# Mutating a minibinder against a Clostridiaceae HEAT repeat protein

A leucine lay exposed on one of the target's helices, a greasy spot in a surface otherwise rich in polar and charged side chains. The target was a HEAT repeat domain-containing protein from a Clostridiaceae bacterium, possibly a single domain of it, and the binder was an 86-residue miniprotein.

Target sequence: MFRITTEKIEKWKSKNNVDKILKAMNYKDSSIRLAAIKAAGTMKNEQLLNTLILFLRDDPDPTIRLNAAEALGKMGVARSQDHLAYVGENDTDEKVREKAMEATKEIIAKKMQTEE

Starting binder sequence: MESPEERFERLMRKFLRRRGIPLEKAEEFQREVGGAPSYFLKFLRFLVFEGISLSDPEVREMLREASRYASPSDREFLRIFLRDFQ

Predicted structure:
Amino acid sequence: MFRITTEKIEKWKSKNNVDKILKAMNYKDSSIRLAAIKAAGTMKNEQLLNTLILFLRDDPDPTIRLNAAEALGKMGVARSQDHLAYVGENDTDEKVREKAMEATKEIIAKKMQTEE
Amino acid sequence: MESPEERFERLMRKFLRRRGIPLEKAEEFQREVGGAPSYFLKFLRFLVFEGISLSDPEVREMLREASRYASPSDREFLRIFLRDFQ
């Protein structure tokens, strides 16, 4: 199938198909990119983590930056914490700043729970 | 004297040449993502899109060299990122 749909994104998420999710995150259709960003937050993977951090820091669309922050919070990986803190203090968009602060708190809480 | 942007472009071109990636491919990607605030971070998005891990030793070496010329915002990103991949 040539067209990416939200149903395909859910399927790729359930099958842990990181490559397909990465491609969807860079798709031209913004609703598909957004769905892929949300899916990536549920999939612990280093390339997805790095891509979410880049979207958080670089995407010109505050909706994308906001959803990248939310996804990073859900993913809960400590490496994103300082990036989120930076955005929480420095992003030009108030909603993005608020979401980044929420995600930072979420990661700190999960960090306490994931001790090995 | 070479500007920070020119120094980064030289590092980028060197990296792409070594990896066999056409420069035109990176340039088209960057045009399609539009006027993002950081040309540097757009290049990193391109690398991930190409399937290149940002944990790759060659990527990390290039990033270390680039950090000396990065904008304040990009330098803070790099400080956090490179610290995490000691």

All structures and effects on binding described here were computed from modelled complexes, and none was measured.

That leucine was the target's Leu54, with Asn50, Ile53 and Phe55 close by and Arg57, Asp58 and Asp59 just beyond. The starting binder covered this stretch mainly with helices 3 and 5, and helix 5 also reached the target's Arg79, Asp82, His83 and Tyr86. Each design was built on, and compared with, the leading binder at that point, which I call the parent.

## Design 1: p.Ser55Lys

The binder's Ser55 sat in a loop and hydrogen-bonded to the target's Glu46. Upon p.Ser55Lys, the complex was predicted to form about as readily, so the parent stayed.

Lysine near glutamate might suggest a salt bridge, but Lys55 only grazed that side chain. The binder's Val48 picked up contacts with the target's Gln47, Asn50 and Leu54, while its Ile80 left the target's Asp82. The serine's hydrogen bond looked dispensable.

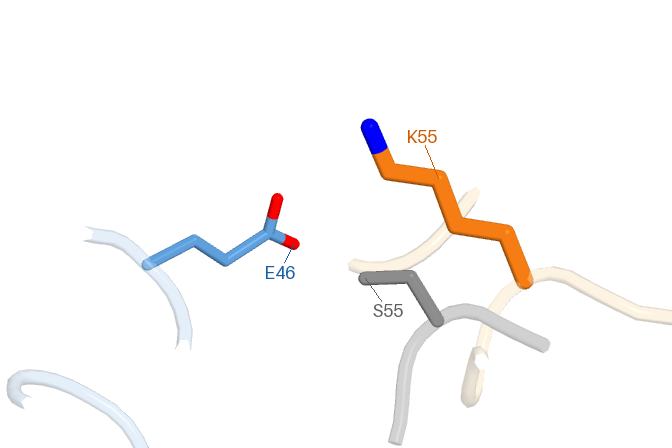
The p.Ser55Lys site beside the target's Glu46, with the old side chain in gray, the new one in orange and target residues in blue. In every panel, a dashed line is a polar contact in that particular model; the text goes by what most predictions agree on, which may be fewer bonds.

## Design 2: p.Phe29Ile

Phe29, on binder helix 2, only brushed the target's Asn26. My guess from the modelling was that p.Phe29Ile weakened binding severely, and it was dropped.

No reliable bound arrangement emerged, and so faint a contact hardly explained that. Perhaps the ring supported the binder's own fold in a way that a smaller, β-branched isoleucine could not.

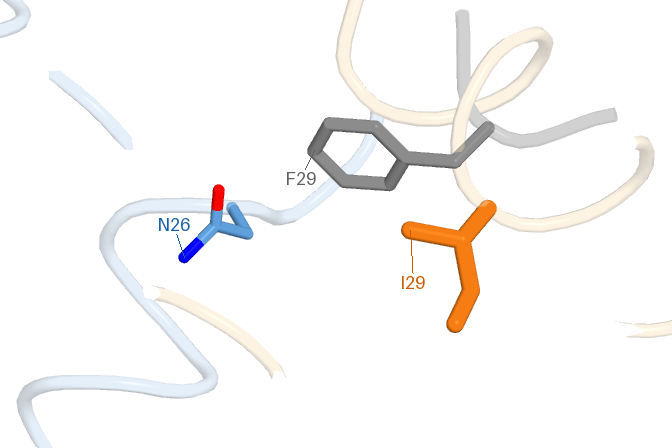
The p.Phe29Ile site with the target's Asn26.

## Design 3: p.Leu23Asp/p.Leu41Phe

Leu23, on binder helix 2, had no lasting contact with the target, while Leu41 on helix 3 rested against the target's Asp58. Bearing both substitutions, the binder was predicted to bind more strongly and became the parent.

Asp23 also stayed clear of the target, but Phe41 spread across its Leu54, Arg57 and Asp58. The binder's Phe29 settled against the target's Asn26, and Val48 gained packing and a backbone hydrogen bond with the target's Gln47, while Ser55 lost its bond. A broad ring plausibly suited the leucine and the arginine's hydrocarbon stem, but with both mutations arriving together, neither could take the credit.

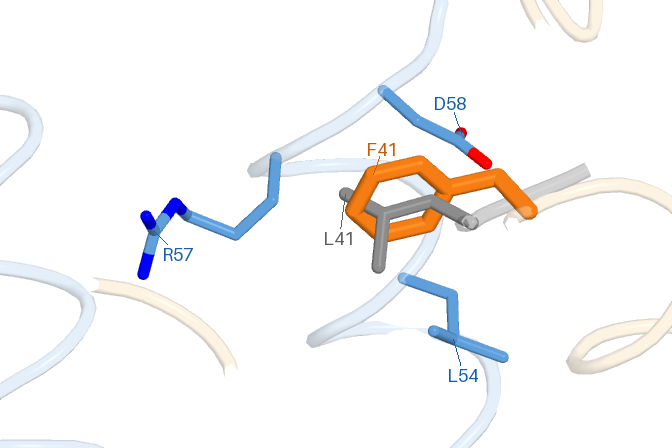
The p.Leu41Phe site with the target's Leu54, Arg57 and Asp58.

## Design 4: p.Glu76Tyr

Glu76, on binder helix 5, lay against the target's Tyr86. Upon p.Glu76Tyr, the modelled complex formed about as readily, and the parent was retained.

Tyr76 leaned on the same target residue and nothing else shifted. Since an acid and an aromatic served equally well, this contact was probably peripheral and undemanding.

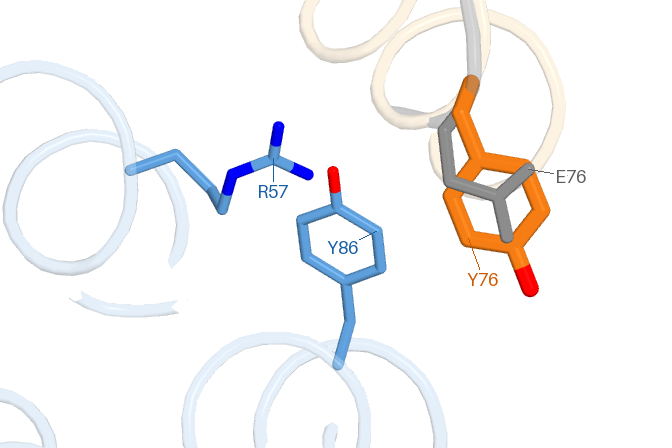
The p.Glu76Tyr site with the target's Arg57 and Tyr86.

## Design 5: p.Leu44Tyr

The binder's Leu44, on helix 3, made a leucine-to-leucine contact with the target's Leu54. My guess, going by the prediction, was that p.Leu44Tyr weakened binding drastically. It was not kept.

The variant could not be placed on the target with any certainty. Tyrosine is longer, stiffer and tipped with a hydroxyl, so it likely overfilled a snug nonpolar space between the helices.

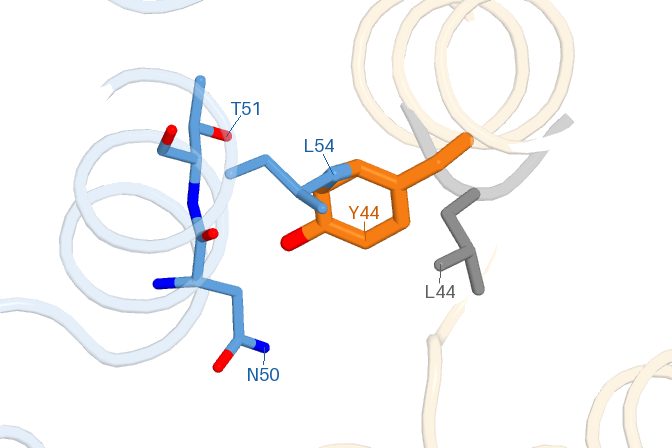
The p.Leu44Tyr site with the target's Asn50, Thr51 and Leu54.

## Design 6: p.Phe77Glu

From binder helix 5, Phe77 nestled among the target's Ile53, Leu54, Arg57 and His83 in the starting model, and still touched Leu54, Arg57 and His83 in the parent. Bearing p.Phe77Glu, the binder was expected to bind far less strongly, so Phe77 stayed.

No convincing complex remained. A glutamate might in principle have paired with the target's Arg57, but it removed a large hydrophobic surface and put a charge beside Leu54. I inferred that the cost of stripping water from a carboxylate outweighed any such attraction.

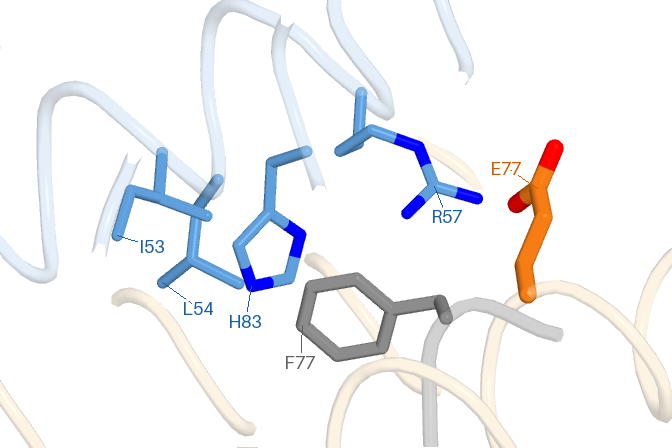
The p.Phe77Glu site with the target's Ile53, Leu54, Arg57 and His83.

## Design 7: p.Phe41Lys

The parent's Phe41 lay across the target's Leu54, Arg57 and Asp58. Upon p.Phe41Lys, the complex was computed to form about as readily, leaving the parent in place.

Lys41 touched only the target's Asp58, without a salt bridge. The binder's Phe29 and Val48 lost their contacts with the target's Asn26 and Gln47 respectively, while the binder's own Leu54 met the target's Asn50. A ring was evidently optional here, perhaps because lysine offered a hydrocarbon stem and a charge compatible with the aspartate. This also cautioned against crediting Phe41 alone for design 3.

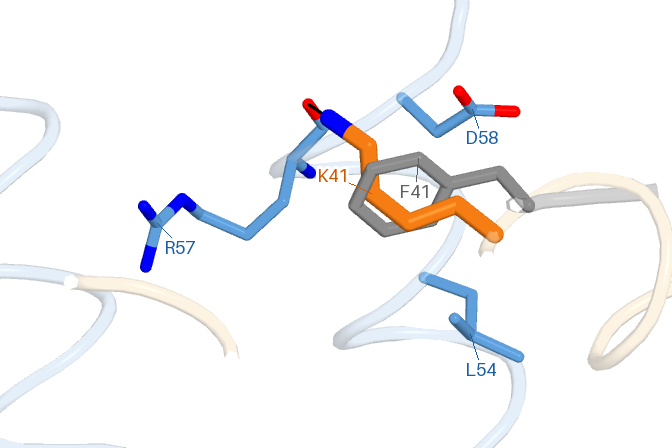
The p.Phe41Lys site with the target's Leu54, Arg57 and Asp58.

## Design 8: p.Phe85Tyr

Phe85, near the end of binder helix 5, rested on the target's Arg79. My guess from the models was that p.Phe85Tyr left binding essentially unchanged, and it was not adopted.

Tyr85 preserved that packing and added hydrogen bonds to the target's Asn50 and Arg79, while a backbone hydrogen bond between the binder's Ser73 and the target's Arg57 disappeared. Exposed hydrogen bonds often just replace bonds to water, which may be why these bought nothing.

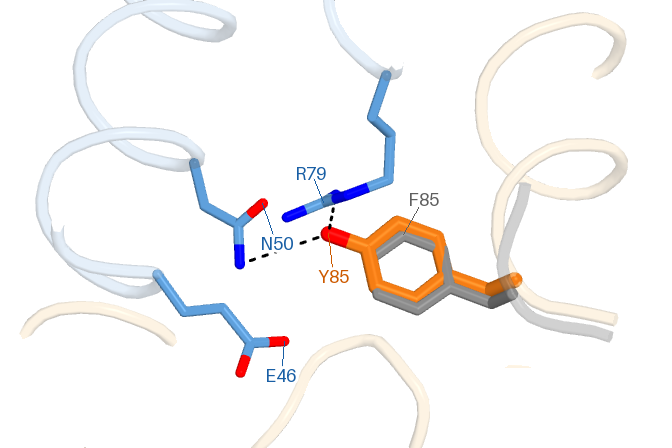
The p.Phe85Tyr site with the target's Glu46, Asn50 and Arg79.

## Design 9: p.Val48Tyr/p.Glu76Leu

Val48, on binder helix 3, sat against the target's Gln47 and Asn50 and made a backbone hydrogen bond with Gln47. The binder's Glu76 touched the target's Tyr86. Bearing this pair of substitutions, the binder was predicted to bind much less strongly, and both were discarded.

The model gave no trustworthy docking. I suspected Tyr48, because a large ring could crowd the close approach to the target helix and position 76 had already accepted tyrosine. Neither mutation was tested alone, however, so Leu76 was not cleared.

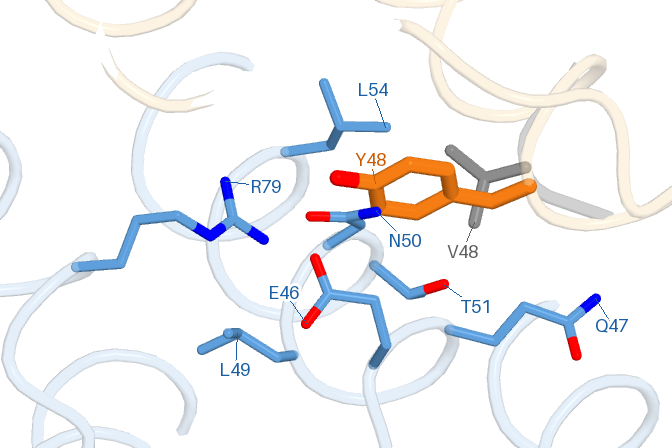
The p.Val48Tyr variant laid onto the earlier design's pose, with target residues including Gln47, Asn50, Thr51 and Leu54.

## Design 10: p.Ile80Val

Ile80, on binder helix 5, contacted the target's Asp82 and His83. Upon p.Ile80Val, the predicted complex formed about as readily, so the parent stood.

The shorter Val80 reached only His83. The binder's Phe77 picked up the target's Ile53, while Ser73 lost its backbone bond to the target's Arg57 and Glu76 left the target's Tyr86. A somewhat smaller hydrophobic side chain seemed sufficient.

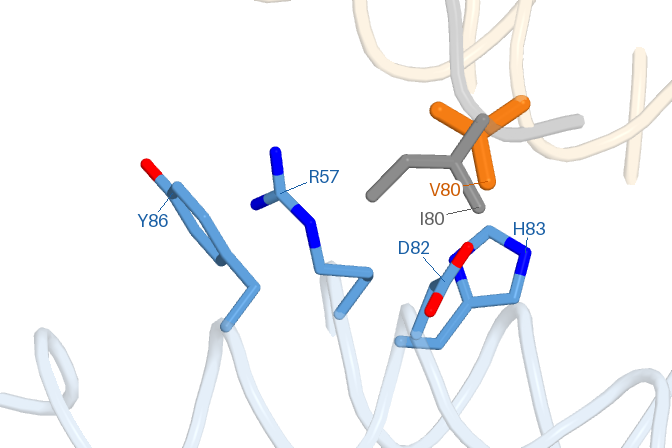
The p.Ile80Val site with the target's Arg57, Asp82, His83 and Tyr86.

## Design 11: p.Phe41Glu

This design returned to the binder's Phe41 and its contacts with the target's Leu54, Arg57 and Asp58. My guess, on the computed evidence, was that p.Phe41Glu weakened binding sharply, and Phe41 was retained.

No dependable binding mode was found. Leucine, phenylalanine and lysine had all been accommodated here, so losing the ring was an unlikely cause. More probably, the new carboxylate was repelled by the target's Asp58 and nearby Asp59.

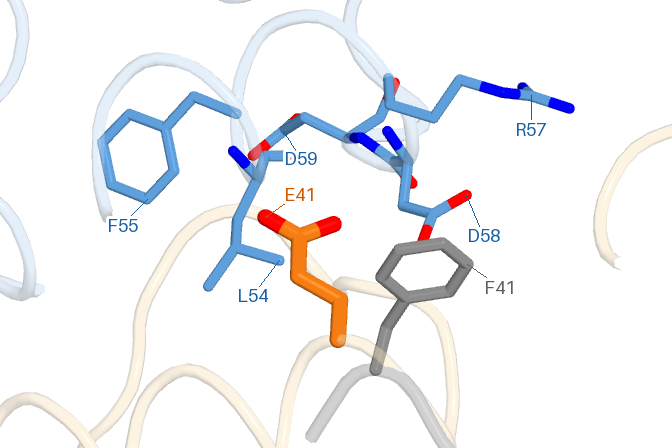
The p.Phe41Glu site with the target's Leu54, Phe55, Arg57, Asp58 and Asp59.

## Design 12: p.Phe85Asn

The binder's Phe85 still leaned on the target's Arg79. Bearing p.Phe85Asn, the binder was predicted to bind more strongly, and this became the parent.

Asn85 hydrogen-bonded to that arginine. The binder's Phe77 gained the target's Ile53, Phe81 gained its Leu54, and Phe49 made a backbone hydrogen bond with its Gln47. The binder's Ser73 lost its backbone bond and Glu76 its packing.

Tyr85 had also bonded to Arg79 without benefit, so that bond alone was a poor explanation. Removing a bulky ring may have let helix 5 seat better on the hydrophobic patch.

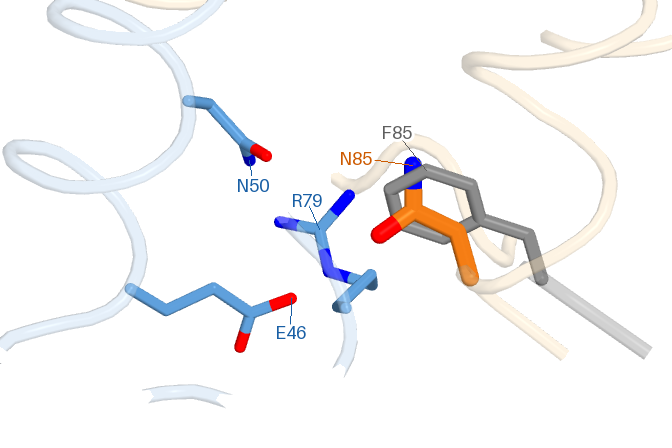
The p.Phe85Asn site with the target's Glu46, Asn50 and Arg79.

## Design 13: p.Val33Ser

Val33, on binder helix 2, made only glancing contact with the target's Asn26. Upon p.Val33Ser, the complex was predicted to form far more readily, and the variant took over as parent.

Ser33 itself had no persistent target contact. Elsewhere, the binder's Lys42 formed a salt bridge with the target's Asp58, Phe49 met its Asn26, and Ser73 regained the backbone bond to its Arg57. The binder's Phe29 and Pro37 let go of the target, and Phe41 left the target's Leu54.

The effect therefore looked indirect. A smaller side chain may have allowed helices 2 and 3 to resettle, though the contacts did not establish a mechanism.

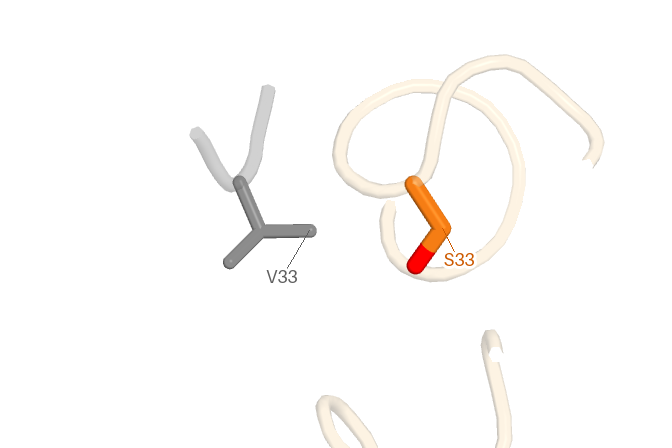
The p.Val33Ser site, with the old binder laid onto the new pose and no target residue near enough to be drawn.

## Design 14: p.Glu50Lys

Glu50, on binder helix 3, just skimmed the target's Gln47. My guess from the prediction was that p.Glu50Lys left binding much as it was, so the parent remained.

Lys50 was equally distant, and the other contacts held. Tolerance of a charge reversal suggested that this side chain faced mostly solvent.

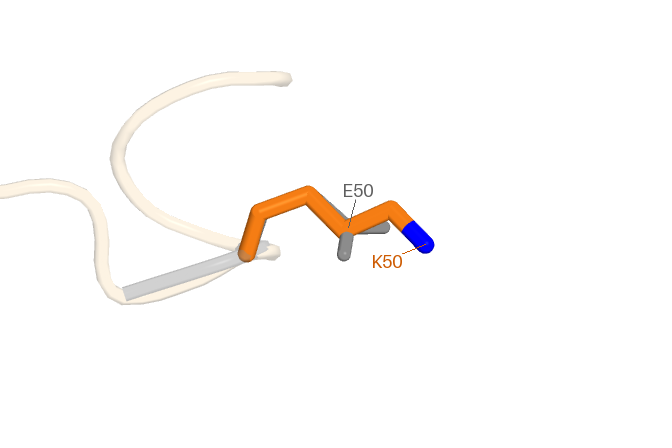
The p.Glu50Lys site, with no target residue near enough to be drawn.

## Design 15: p.Phe77Tyr

In this parent, the binder's Phe77 touched the target's Ile53, Leu54, Arg57 and His83. Bearing p.Phe77Tyr, the binder was computed to bind far less strongly, and the mutation was rejected.

Tyr77 kept Arg57 and His83 but lost the hydrophobic Ile53 and Leu54. The binder's Val48 left the target's Asn50 and Ser73 lost its backbone bond, although Lys42 added packing against the target's Asp58. The hydroxyl probably displaced the ring. Together with the glutamate result, this suggested a pocket that disfavored polar groups.

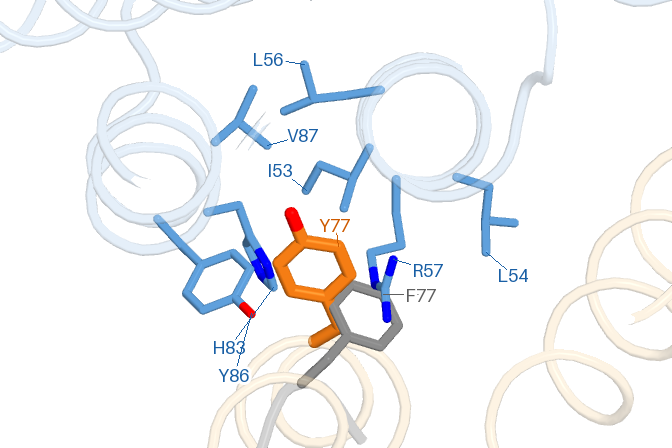
The p.Phe77Tyr site with target residues including Ile53, Leu54, Arg57 and His83.

## Design 16: p.Arg45His/p.Asp74Trp

Arg45, on binder helix 3, lay along the target's Leu54 and Phe55 and formed salt bridges with its Asp58 and Asp59. Asp74, on helix 5, was salt-bridged to the target's Arg57. Upon p.Arg45His/p.Asp74Trp, the modelled complex formed far less readily, and the parent was kept.

His45 still touched Leu54 and Phe55, and Trp74 rested on Arg57 and Asp58, but the salt bridges at both positions were gone. The binder's Val48 gained the target's Thr51, while Phe41 lost its Arg57. Packing apparently could not replace charge pairing, though the blame could not be divided between the mutations.

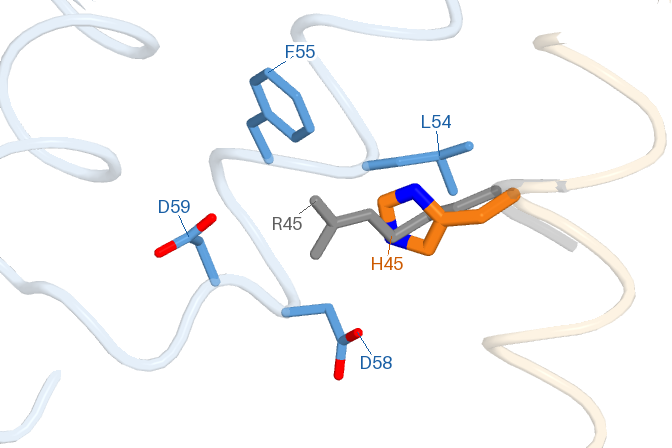
The p.Arg45His site with the target's Leu54, Phe55, Asp58 and Asp59.

## The final binder

The best binder overall was design 13, carrying p.Leu23Asp/p.Val33Ser/p.Leu41Phe/p.Phe85Asn. It was predicted to bind far better than the start, with a confidently modelled interface. In that model, its Asn85 hydrogen-bonded to the target's Asn50 rather than Arg79.

Final binder sequence: MESPEERFERLMRKFLRRRGIPDEKAEEFQRESGGAPSYFFKFLRFLVFEGISLSDPEVREMLREASRYASPSDREFLRIFLRDNQ

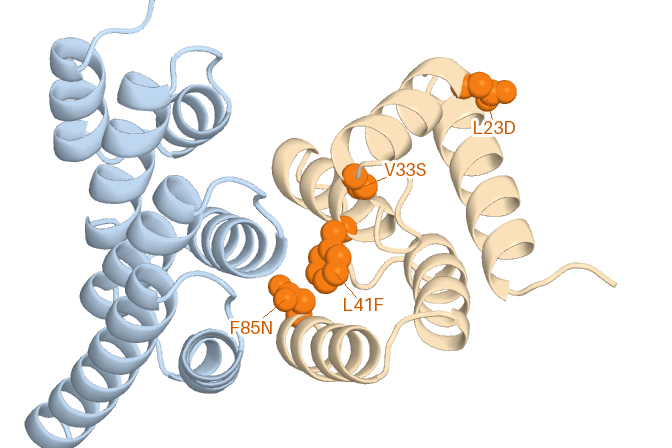
The whole final complex, with the target in pale blue, the binder in pale orange and the side chains that differ from the start as orange spheres.

## What the predictions favored against this target

The predictions favored close nonpolar packing around the target's Ile53 and Leu54, supplied by the binder's Leu44, Val48, Phe77 and Phe81. Position 77 did best with plain phenylalanine, and position 44 with leucine rather than tyrosine. A compact residue also looked safer at 48, although that evidence came from a double mutant.

Around this patch, they favored complementary charges: the binder's Arg45 facing the target's Asp58 and Asp59, Lys42 facing Asp58, and Asp74 facing Arg57. Binder position 41 accepted hydrophobic or positive side chains. Small polar residues were preferred at binder positions 33 and 85, probably for their influence on how the helices seated, while 50, 55, 76 and 80 tolerated the single changes tried.

The things to avoid were an acid at binder position 41, a charge or hydroxyl at 77, extra bulk at 44, and giving up the salt bridges at 45 and 74 together. Replacing the binder's Phe29 with isoleucine was also strongly disfavored, even though that ring had hardly touched the target.